The target is an MSCRAMM family protein from *Clostridium perfringens*, and the sequence here may be just one domain of it. MSCRAMMs are bacterial surface proteins known for sticking to host matrix proteins.

The target's sequence: EGLDKGKSFEFVSTDKEQEFTLKAGKYEFVETQAPKGYELNKEVGKFEITKEGQVVKCSVKDKATTGKLLIKKVDIATGKEVPGAKIKITCTEGLDKGKSFEFVSTDKEQEFTLKAGQYEFVETQAPKGYELNKEVGKFEITKEGQVVKCDVKDKATTGKLLIKKVDVATG

The binder is an 82-residue minibinder, and this is where it begins: SPMPIMFGNEAIALRNARVEMREEKGKKGETVWRIYLFAGGKVYEIYESESEERAENVKNALESIVAEREEEYEEEDRRERQ

Predicted starting complex, target first:
């Protein structure tokens, strides 16, 4: 408690250090609005200013909003999972905008924890015996703990046999 | 920087990486095929199957990625020397 007892201030957190000039006293602060893509930090910070020229440094730690992608690669006709595809996921909007990663499909649905944002995925190489799926998949993560499920579906490569019986004497 | 691959939630950079497929024994003594990725001084067990064909599909895809990243690292290194 001090000259500013009973006063509070609010701030919008950024990735830059912010400076405030305050009278001597005991203070509490709380983040009331997190930056886009982050969860609000509800912890109450405390500090005290007792001397002329004193500098107090505080930080507010925010967790990025995250969700989960569950993604699998399947044979379009059977629904069975197909290992050996190369799949690329790109963040097109959000904190990770422009970042990409690749993974290889297995015979299990795969789980990735991703920051909030908009995403695209493409199959960059089909497994042996399958036609490449050229469609661009899209999904979005907007809430902490959100789960999004996606499939990449391929058609197995097929061909035709045309066969007929002929008389051995005439062909 | 060249794009990593993901194994679970771990991003793995593939500079000087290599892939091995090994015939091993499972917990009940059955024959299994395991795929290992060697990268960054670590060894990752990426995949396991009783099917050699399914394991080979995973090996081939990983080797393709490793080859692509090696080309990308070499091109990046060449530009930095100029």
């Amino acid at each position: 408690e001090g000259l500013d007892k009973g006063k509070s201030f609010e701030f919008v957190s950024t990735d830059k250090e912010q400076e405030f000039t305050l009278k001597a006293g005991k203070y509490e602060f709380v983040e009331t609005q997190a930056p886009k893509g982050y969860e609000l930090n509800k912890e109450v910070g405390k500090f005290e200013i007792t001397k002329e020229g004193q500098v107090v440094k505080c930080s507010v730690k925010d967790k990025a909003t995250t969700g989960k992608l569950l993604i699998k690669k399947v044979d379009i006709a059977t629904g069975k999972e197909v290992p050996g595809a190369k799949i690329k996921i790109t963040c097109t909007e959000g904190l990770d905008k422009g970042k990409s990663f690749e993974f290889v499909s297995t015979d299990k649905e795969q789980e990735f924890t991703l920051k909030a944002g908009q995403y695209e995925f493409v199959e960059t190489q089909a497994p042996k015996g399958y036609e490449l799926n050229k469609e661009v998949g899209k999904f979005e993560i907007t809430k902490e703990g959100q789960v999004v499920k996606c499939d990449v579906k391929d058609k197995a490569t097929t061909g035709k046999l045309l066969i007929k019986k002929v008389d051995v004497a005439t062909g | 920087s060249p794009m990593p691959i993901m194994f679970g939630n771990e991003a793995i950079a593939l500079r000087n990486a290599r892939v091995e497929m090994r015939e091993e024994k499972g917990k009940k003594g059955e024959t299994v095929w395991r795929i290992y990725l060697f990268a960054g001084g670590k060894v990752y067990e990426i995949y396991e199957s009783e099917s050699e064909e399914r394991a080979e599909n995973v090996k081939n895809a990983l080797e393709s990625i490793v080859a692509e990243r090696e080309e990308e690292y070499e091109e990046e290194d060449r530009r930095e020397r100029q």

Nothing here comes from a bench: the structures are modelled, and every verdict on binding is a computed prediction.

One convention helps throughout. Residues numbered 81 and up belong to the target, and those numbered below 70 belong to the binder.

The starting design grips in two places. Its first loop and strand run along the target's strands: M3 packs against K88, S100, F101 and E102, M6 sits on F101 and F112, and N9 hydrogen-bonds to T113. Its first helix covers the rest. A61 and L62 rest on V104, I65 lies against K86 and E102, and E68 and R69 form salt bridges with K86 and E102. At the edge, R54 and Y47 reach the loops around P83 and D107.

## Step 1: M6F + L62Y + I65E

M6 packs on F101 and F112, L62 on V104, and I65 on K86 and E102. The swaps bring in two aromatics and one acid. Here's my read on M6F + L62Y + I65E: probably no real difference in affinity, so the baseline stays. F6 and Y62 keep the old packing. E65 gains a salt bridge with K86 but sits near E102, which is also negative, so its charge may help and hurt at once.

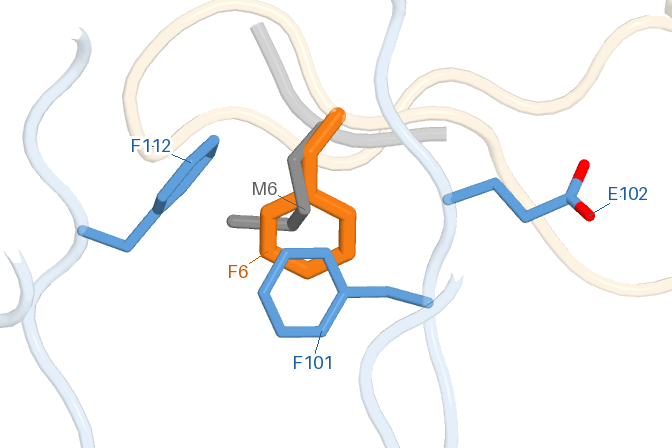
M6F beside the target's F101, E102 and F112, with the old side chain in gray, the new one in orange and the target's residues in blue. These views use one predicted model apiece and draw its polar contacts as dashes; the text follows the consensus of the predictions, so the two can differ.

## Step 2: I5L + L62K

I5 only grazes E102 in the baseline, while L62 packs on V104. One swap trades a greasy residue for another, and the other puts a charge on the helix. Should I5L + L62K be made, recognition of the target will, by prediction, deteriorate. The baseline holds. The model can't place this variant reliably, so its new contacts are unknown. A likely factor is K62, whose charge is a poor match for greasy V104.

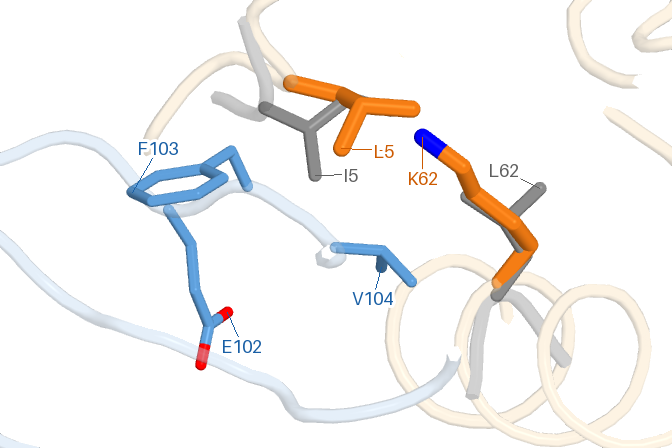
I5L and L62K, shown with the target's E102, F103 and V104.

## Step 3: M3R + S64D

M3 lies across K88, S100, F101 and E102. S64, on the helix, hydrogen-bonds to K86 and Q125. Both swaps introduce charge. Predicted binding strength for the M3R + S64D variant seems lower than for the running best, which is kept. There is no dependable pose to read contacts from. R3 may suffer from bringing a positive charge close to K88, though E102 nearby could offset some of that. The cost of D64, if any, is unclear.

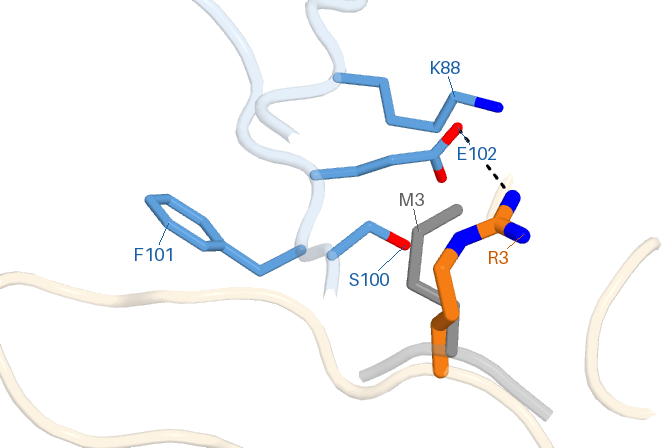
M3R against the target's K88, S100, F101 and E102.

## Step 4: R54K + E68Y

R54 does three jobs: it hydrogen-bonds to the backbone of E81, packs on P83 and forms a salt bridge with D107. E68 pairs with K86, though it also sits near E102. If R54K + E68Y were made, binding of this binder to the target would probably be compromised, so neither swap is carried forward. The variant's pose is too uncertain to interpret. One plausible reason is lost polar pairing: Y68 has no negative charge to offer K86, and K54 has fewer hydrogen-bonding groups than arginine.

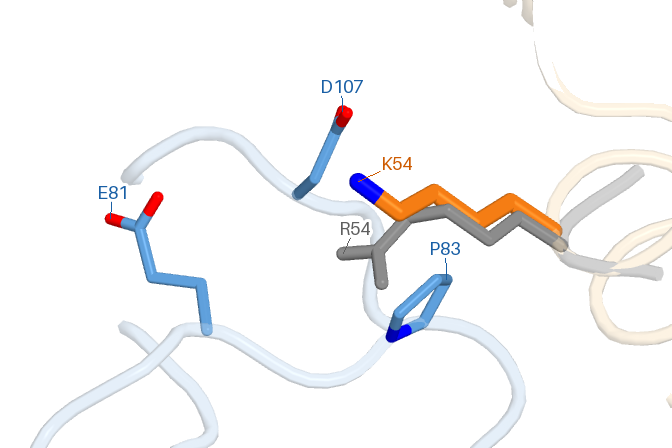
R54K near the target's E81, P83 and D107.

## Step 5: N57L + A61N

N57 sits at the margin, only just reaching P83, G84 and K128. A61 is more central, packed on G84 and V104. Were the binder to take on N57L + A61N, the predicted result would be a loss of binding, and the baseline stands. Again, no pose is clear enough to show where the new side chains go. My inference is that N61 is too large and too polar for a spot where a small alanine meets V104.

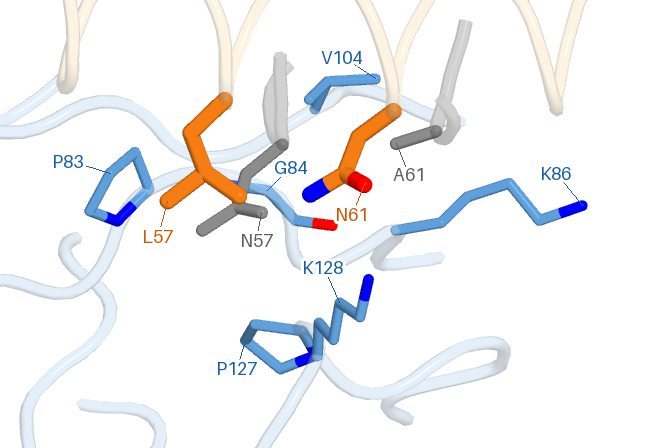
N57L and A61N with the target's P83, G84, K86, V104, P127 and K128.

## Step 6: M6R + N57R

The same baseline residues, M6 on F101 and F112 and N57 at the margin, now both become arginine. Here is the call for M6R + N57R: predicted binding is up, and this variant becomes the new baseline. R6 keeps the packing on F101 and F112 and the strand's backbone hydrogen bond to E102, and its side chain adds one to the backbone of T113. R57 packs on P83 and hydrogen-bonds to the backbone of K128. Long side chains that are both greasy and polar probably suit these spots, though the two swaps aren't separated.

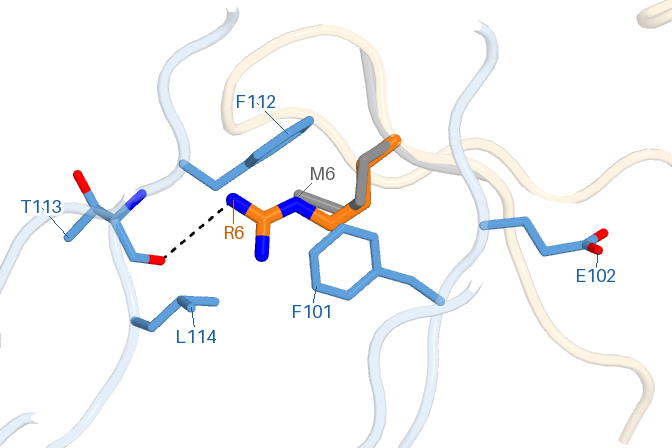
M6R with the target's F101, E102, F112, T113 and L114.

## Step 7: G8H + A61V

G8 skims past E111 and F112, and A61 packs on G84, K86 and V104. Both swaps add bulk. Here's my read on G8H + A61V: probably a loss in affinity, so the baseline is unchanged. H8 and V61 touch just what their predecessors touched. What goes missing is next door, where S64 no longer hydrogen-bonds to K86 or Q125. The extra size of V61 may crowd the helix enough to cause that.

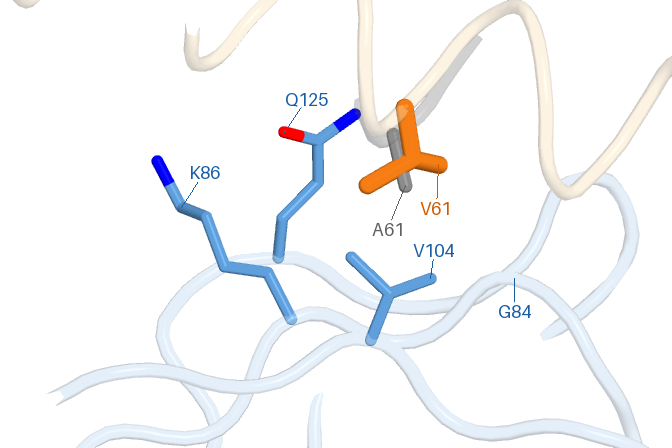
A61V beside the target's G84, K86, V104 and Q125.

## Step 8: R6S + N9V + R69N

These three residues carry much of the polar bonding. R6 packs on F101 and F112 and bonds to T113's backbone, N9 hydrogen-bonds to T113 and its backbone, and R69 forms a salt bridge with E102. Should R6S + N9V + R69N be made, recognition of the target will, on this prediction, deteriorate badly. The baseline survives. The variant has no trustworthy pose, but V9 can't hydrogen-bond through its side chain and N69 has no charge for E102, so lost polar contacts are a fair guess.

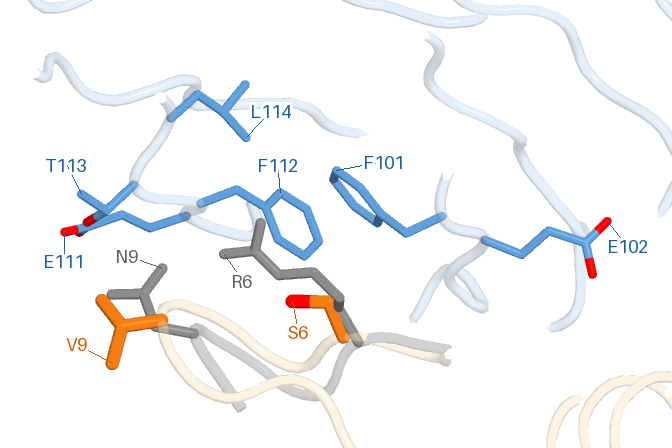
R6S and N9V among the target's F101, E102, E111, F112, T113 and L114.

## Step 9: A13P + E45D + I65F

A13 and E45 have no lasting contact with the target. I65 packs on K86 and E102. Predicted binding strength for the A13P + E45D + I65F variant seems higher than for the running best, and all three swaps join the baseline. F65 still covers K86 and E102 and now reaches F103 and V104, a broader greasy contact that plausibly helps. It isn't free: M3 lets go of K88, and P4 loses its backbone hydrogen bond to E102. P13 and D45 still touch nothing, so their share is unknown.

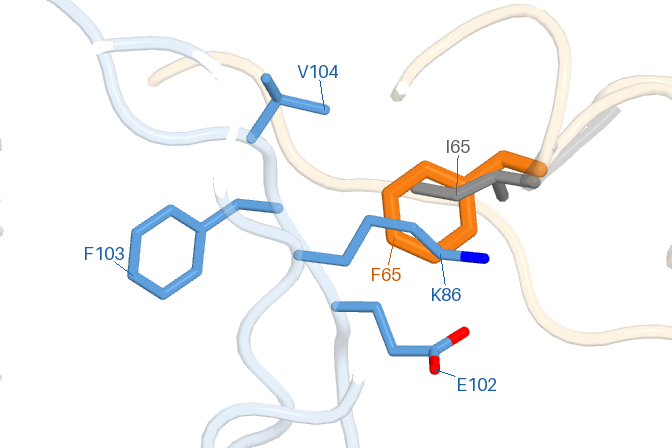
I65F against the target's K86, E102, F103 and V104.

## Step 10: R57I + R69L

R57 now packs on P127 and hydrogen-bonds to the backbone of K128, while R69 holds its salt bridge with E102. Both become greasy. If R57I + R69L were made, binding of this binder to the target would probably be compromised, so the arginines stay. I57 packs on P83 but loses the bond to K128, and L69 makes no steady contact. R54 also drops its hydrogen bond to E81. P4 regains its bond to E102, but that probably can't make up for the lost charge and polarity.

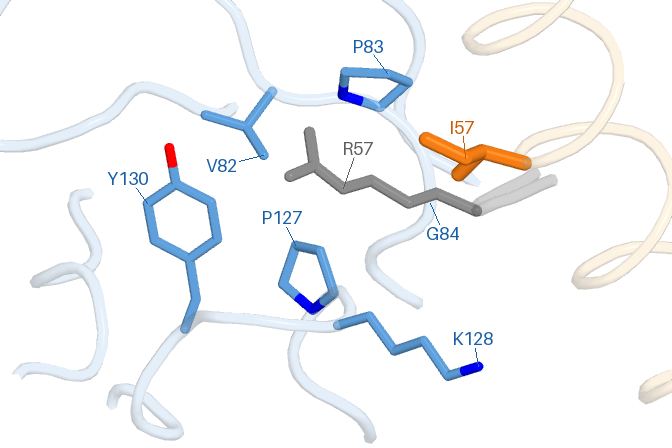
R57I near the target's V82, P83, G84, P127, K128 and Y130.

## Step 11: A11P + M21E

Neither A11 nor M21 has a steady contact with the target, and neither do their replacements. Were the binder to take on A11P + M21E, the predicted result would be an improvement in binding, and both swaps enter the baseline. The one change at the interface is that N9 packs on F112 again, alongside T113. That is thin evidence, and the contacts don't really explain the gain.

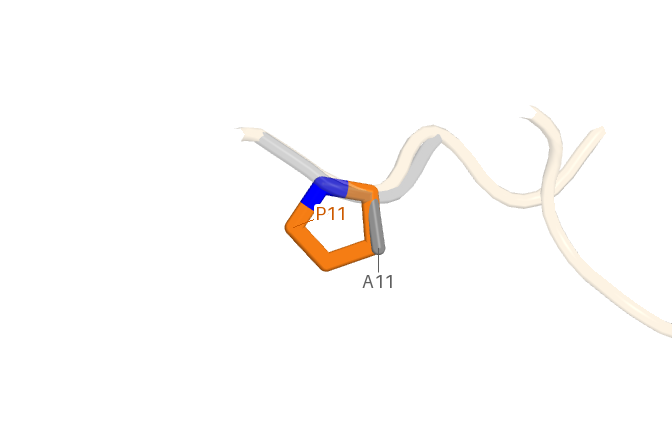
A11P, which has no target residue close enough to draw.

## Step 12: N9Y + R57F + S64E

N9 packs on F112 and T113 and hydrogen-bonds to T113, R57 bonds to K128's backbone, and S64 bonds to K86 and Q125. Here is the call for N9Y + R57F + S64E: predicted binding is down, and by a lot. The baseline stays put. The model gives no solid pose for the variant. All three swaps remove a side chain that was already hydrogen-bonding to the target, which may be the common thread.

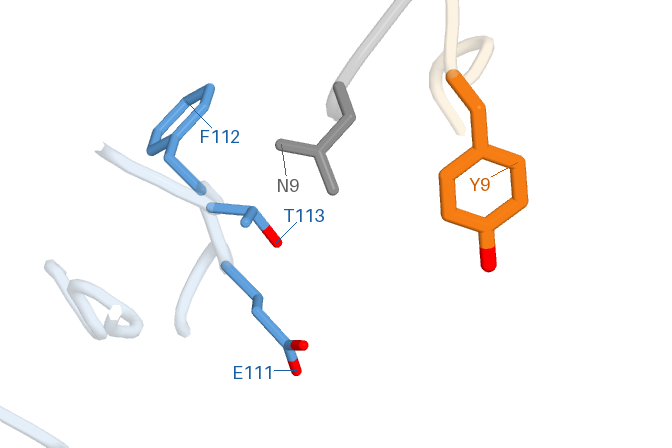
N9Y laid onto the earlier design's pose, near the target's E111, F112 and T113.

## Step 13: P4E + N9E + L62M

P4 just brushes E102, N9 is bonded to T113 as before, and L62 packs on V104. Here's my read on P4E + N9E + L62M: probably a large loss in affinity, so none of it is kept. Yet the contacts look healthy. E4 packs on F101 and bonds to E102 through its backbone, E9 keeps N9's bonds and packing, and M62 stays on V104. The likely trouble is charge, since E9 sits close to E111 and both are negative.

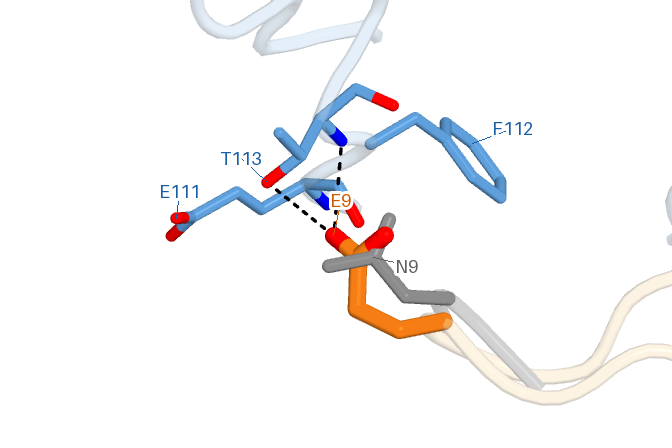
N9E facing the target's E111, F112 and T113.

## Step 14: R57T + A61D + F65V

R57 bonds to K128's backbone, A61 packs on G84, K86 and V104, and F65 spreads over K86, E102, F103 and V104. Should R57T + A61D + F65V be made, recognition of the target will, by prediction, deteriorate sharply. The baseline remains. With no reliable pose, the blame can't be divided. A reasonable suspicion is lost reach, as T57 and V65 are both much smaller than what they replace.

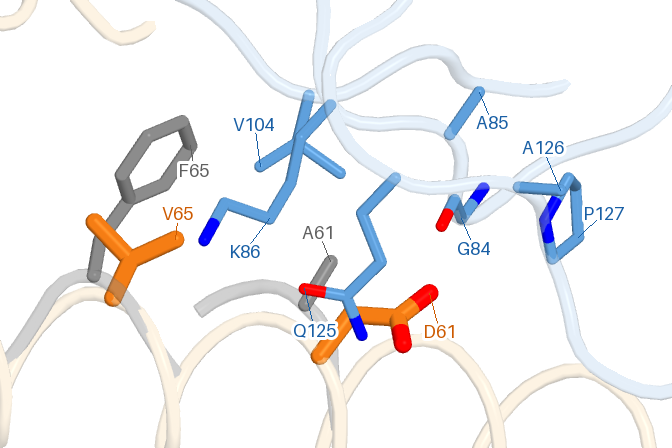
A61D and F65V laid onto the earlier design's pose, with the target's G84, A85, K86, V104, Q125, A126 and P127.

## Step 15: R6Y + W33Y + F65V

R6 packs on F101 and F112, W33 touches nothing on the target, and F65 has its four-residue spread. Predicted binding strength for the R6Y + W33Y + F65V variant seems far lower than for the running best, which carries on. Y6 loses F112, and V65 keeps only K86. I5 moves onto E102 and F103, but it probably fills too little of the space that the phenyl ring leaves.

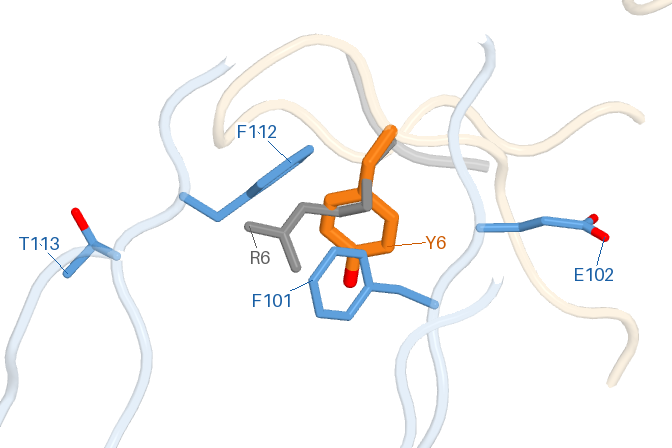
R6Y with the target's F101, E102, F112 and T113.

## Step 16: R6H + R54Y + F65L

R6 and F65 are as before, and R54 still bonds to E81's backbone, packs on P83 and pairs with D107. If R6H + R54Y + F65L were made, binding of this binder to the target would probably be badly compromised, so the baseline is kept. H6 holds the same contacts as R6. Y54 packs on P83 and D107 without the salt bridge or the bond to E81, and L65 no longer reaches F103 or V104. Losing R54's charge is a likely part of the cost.

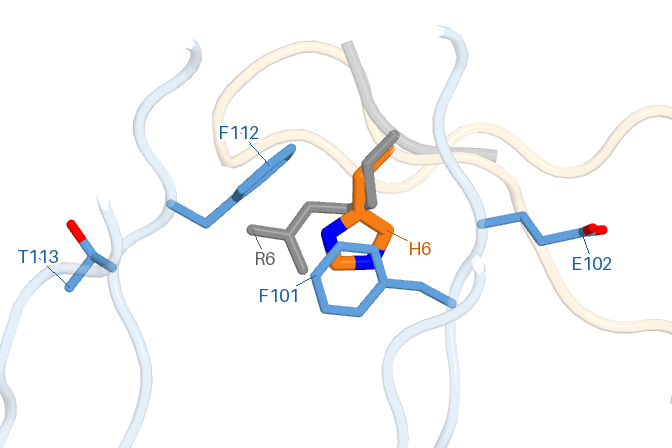
R6H beside the target's F101, E102, F112 and T113.

## Step 17: I5F + F7H + F65V

I5 barely meets E102, F7 has no steady contact, and F65 covers K86, E102, F103 and V104. Were the binder to take on I5F + F7H + F65V, the predicted result would be an improvement in binding, and the trio is adopted. F5 now packs on E102, F103 and V104, while V65 keeps K86. The aromatic contact has in effect moved from helix to loop, which may be why a small V65 is tolerable here. M3 also regains K88, and P4 its backbone bond to E102. H7 touches nothing.

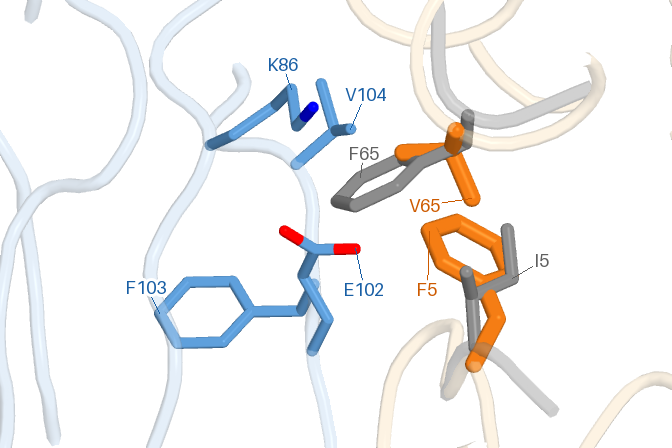
I5F and F65V around the target's K86, E102, F103 and V104.

## Where the design ends up

This last variant is the overall best, and it is predicted to bind far more strongly than the start: SPMPFRHGNEPIPLRNARVEEREEKGKKGETVWRIYLFAGGKVYDIYESESEERAERVKNALESVVAEREEEYEEEDRRERQ

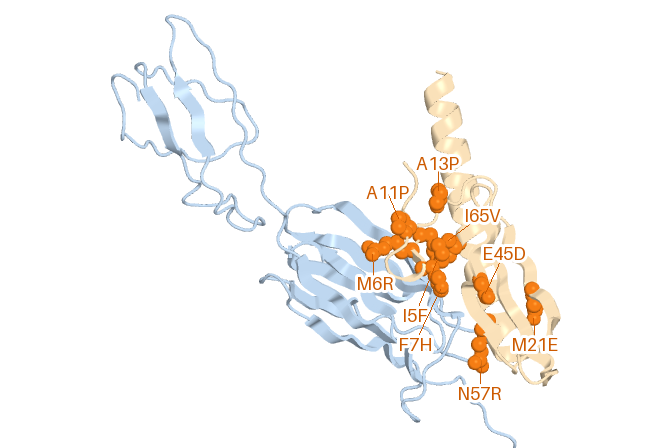
The whole final complex, with the target in pale blue, the binder in pale orange and the side chains that differ from the start as orange spheres.

## What this target wants from a binder

The predictions favor a greasy first loop, with M3 across K88 to E102 and one aromatic over F103 and V104. That aromatic can come from position 65 or position 5. Shrinking F65 to valine or leucine goes with large predicted losses unless F5 is there to cover the gap.

Next to it, they favor a long arginine at position 6, over F101 and F112. Phenylalanine was about level with the original methionine, while serine, tyrosine and histidine all came in losing combinations. N9 is worth leaving alone: valine, tyrosine and glutamate all appear in badly losing sets, and an acid there faces E111.

On the helix, position 61 seems to want something as small as alanine, and position 62 something greasy against V104. S64, E68 and R69 supply polar and charged partners for K86, Q125 and E102. At the edge, arginines at 54 and 57 suit the loops, where they can pair with D107 and bond to exposed backbone.

Most of these swaps were tested in groups, so each lesson is a lean rather than a proof. The gains that came with P11, E21, P13 and D45, none of which touches the target, remain unexplained.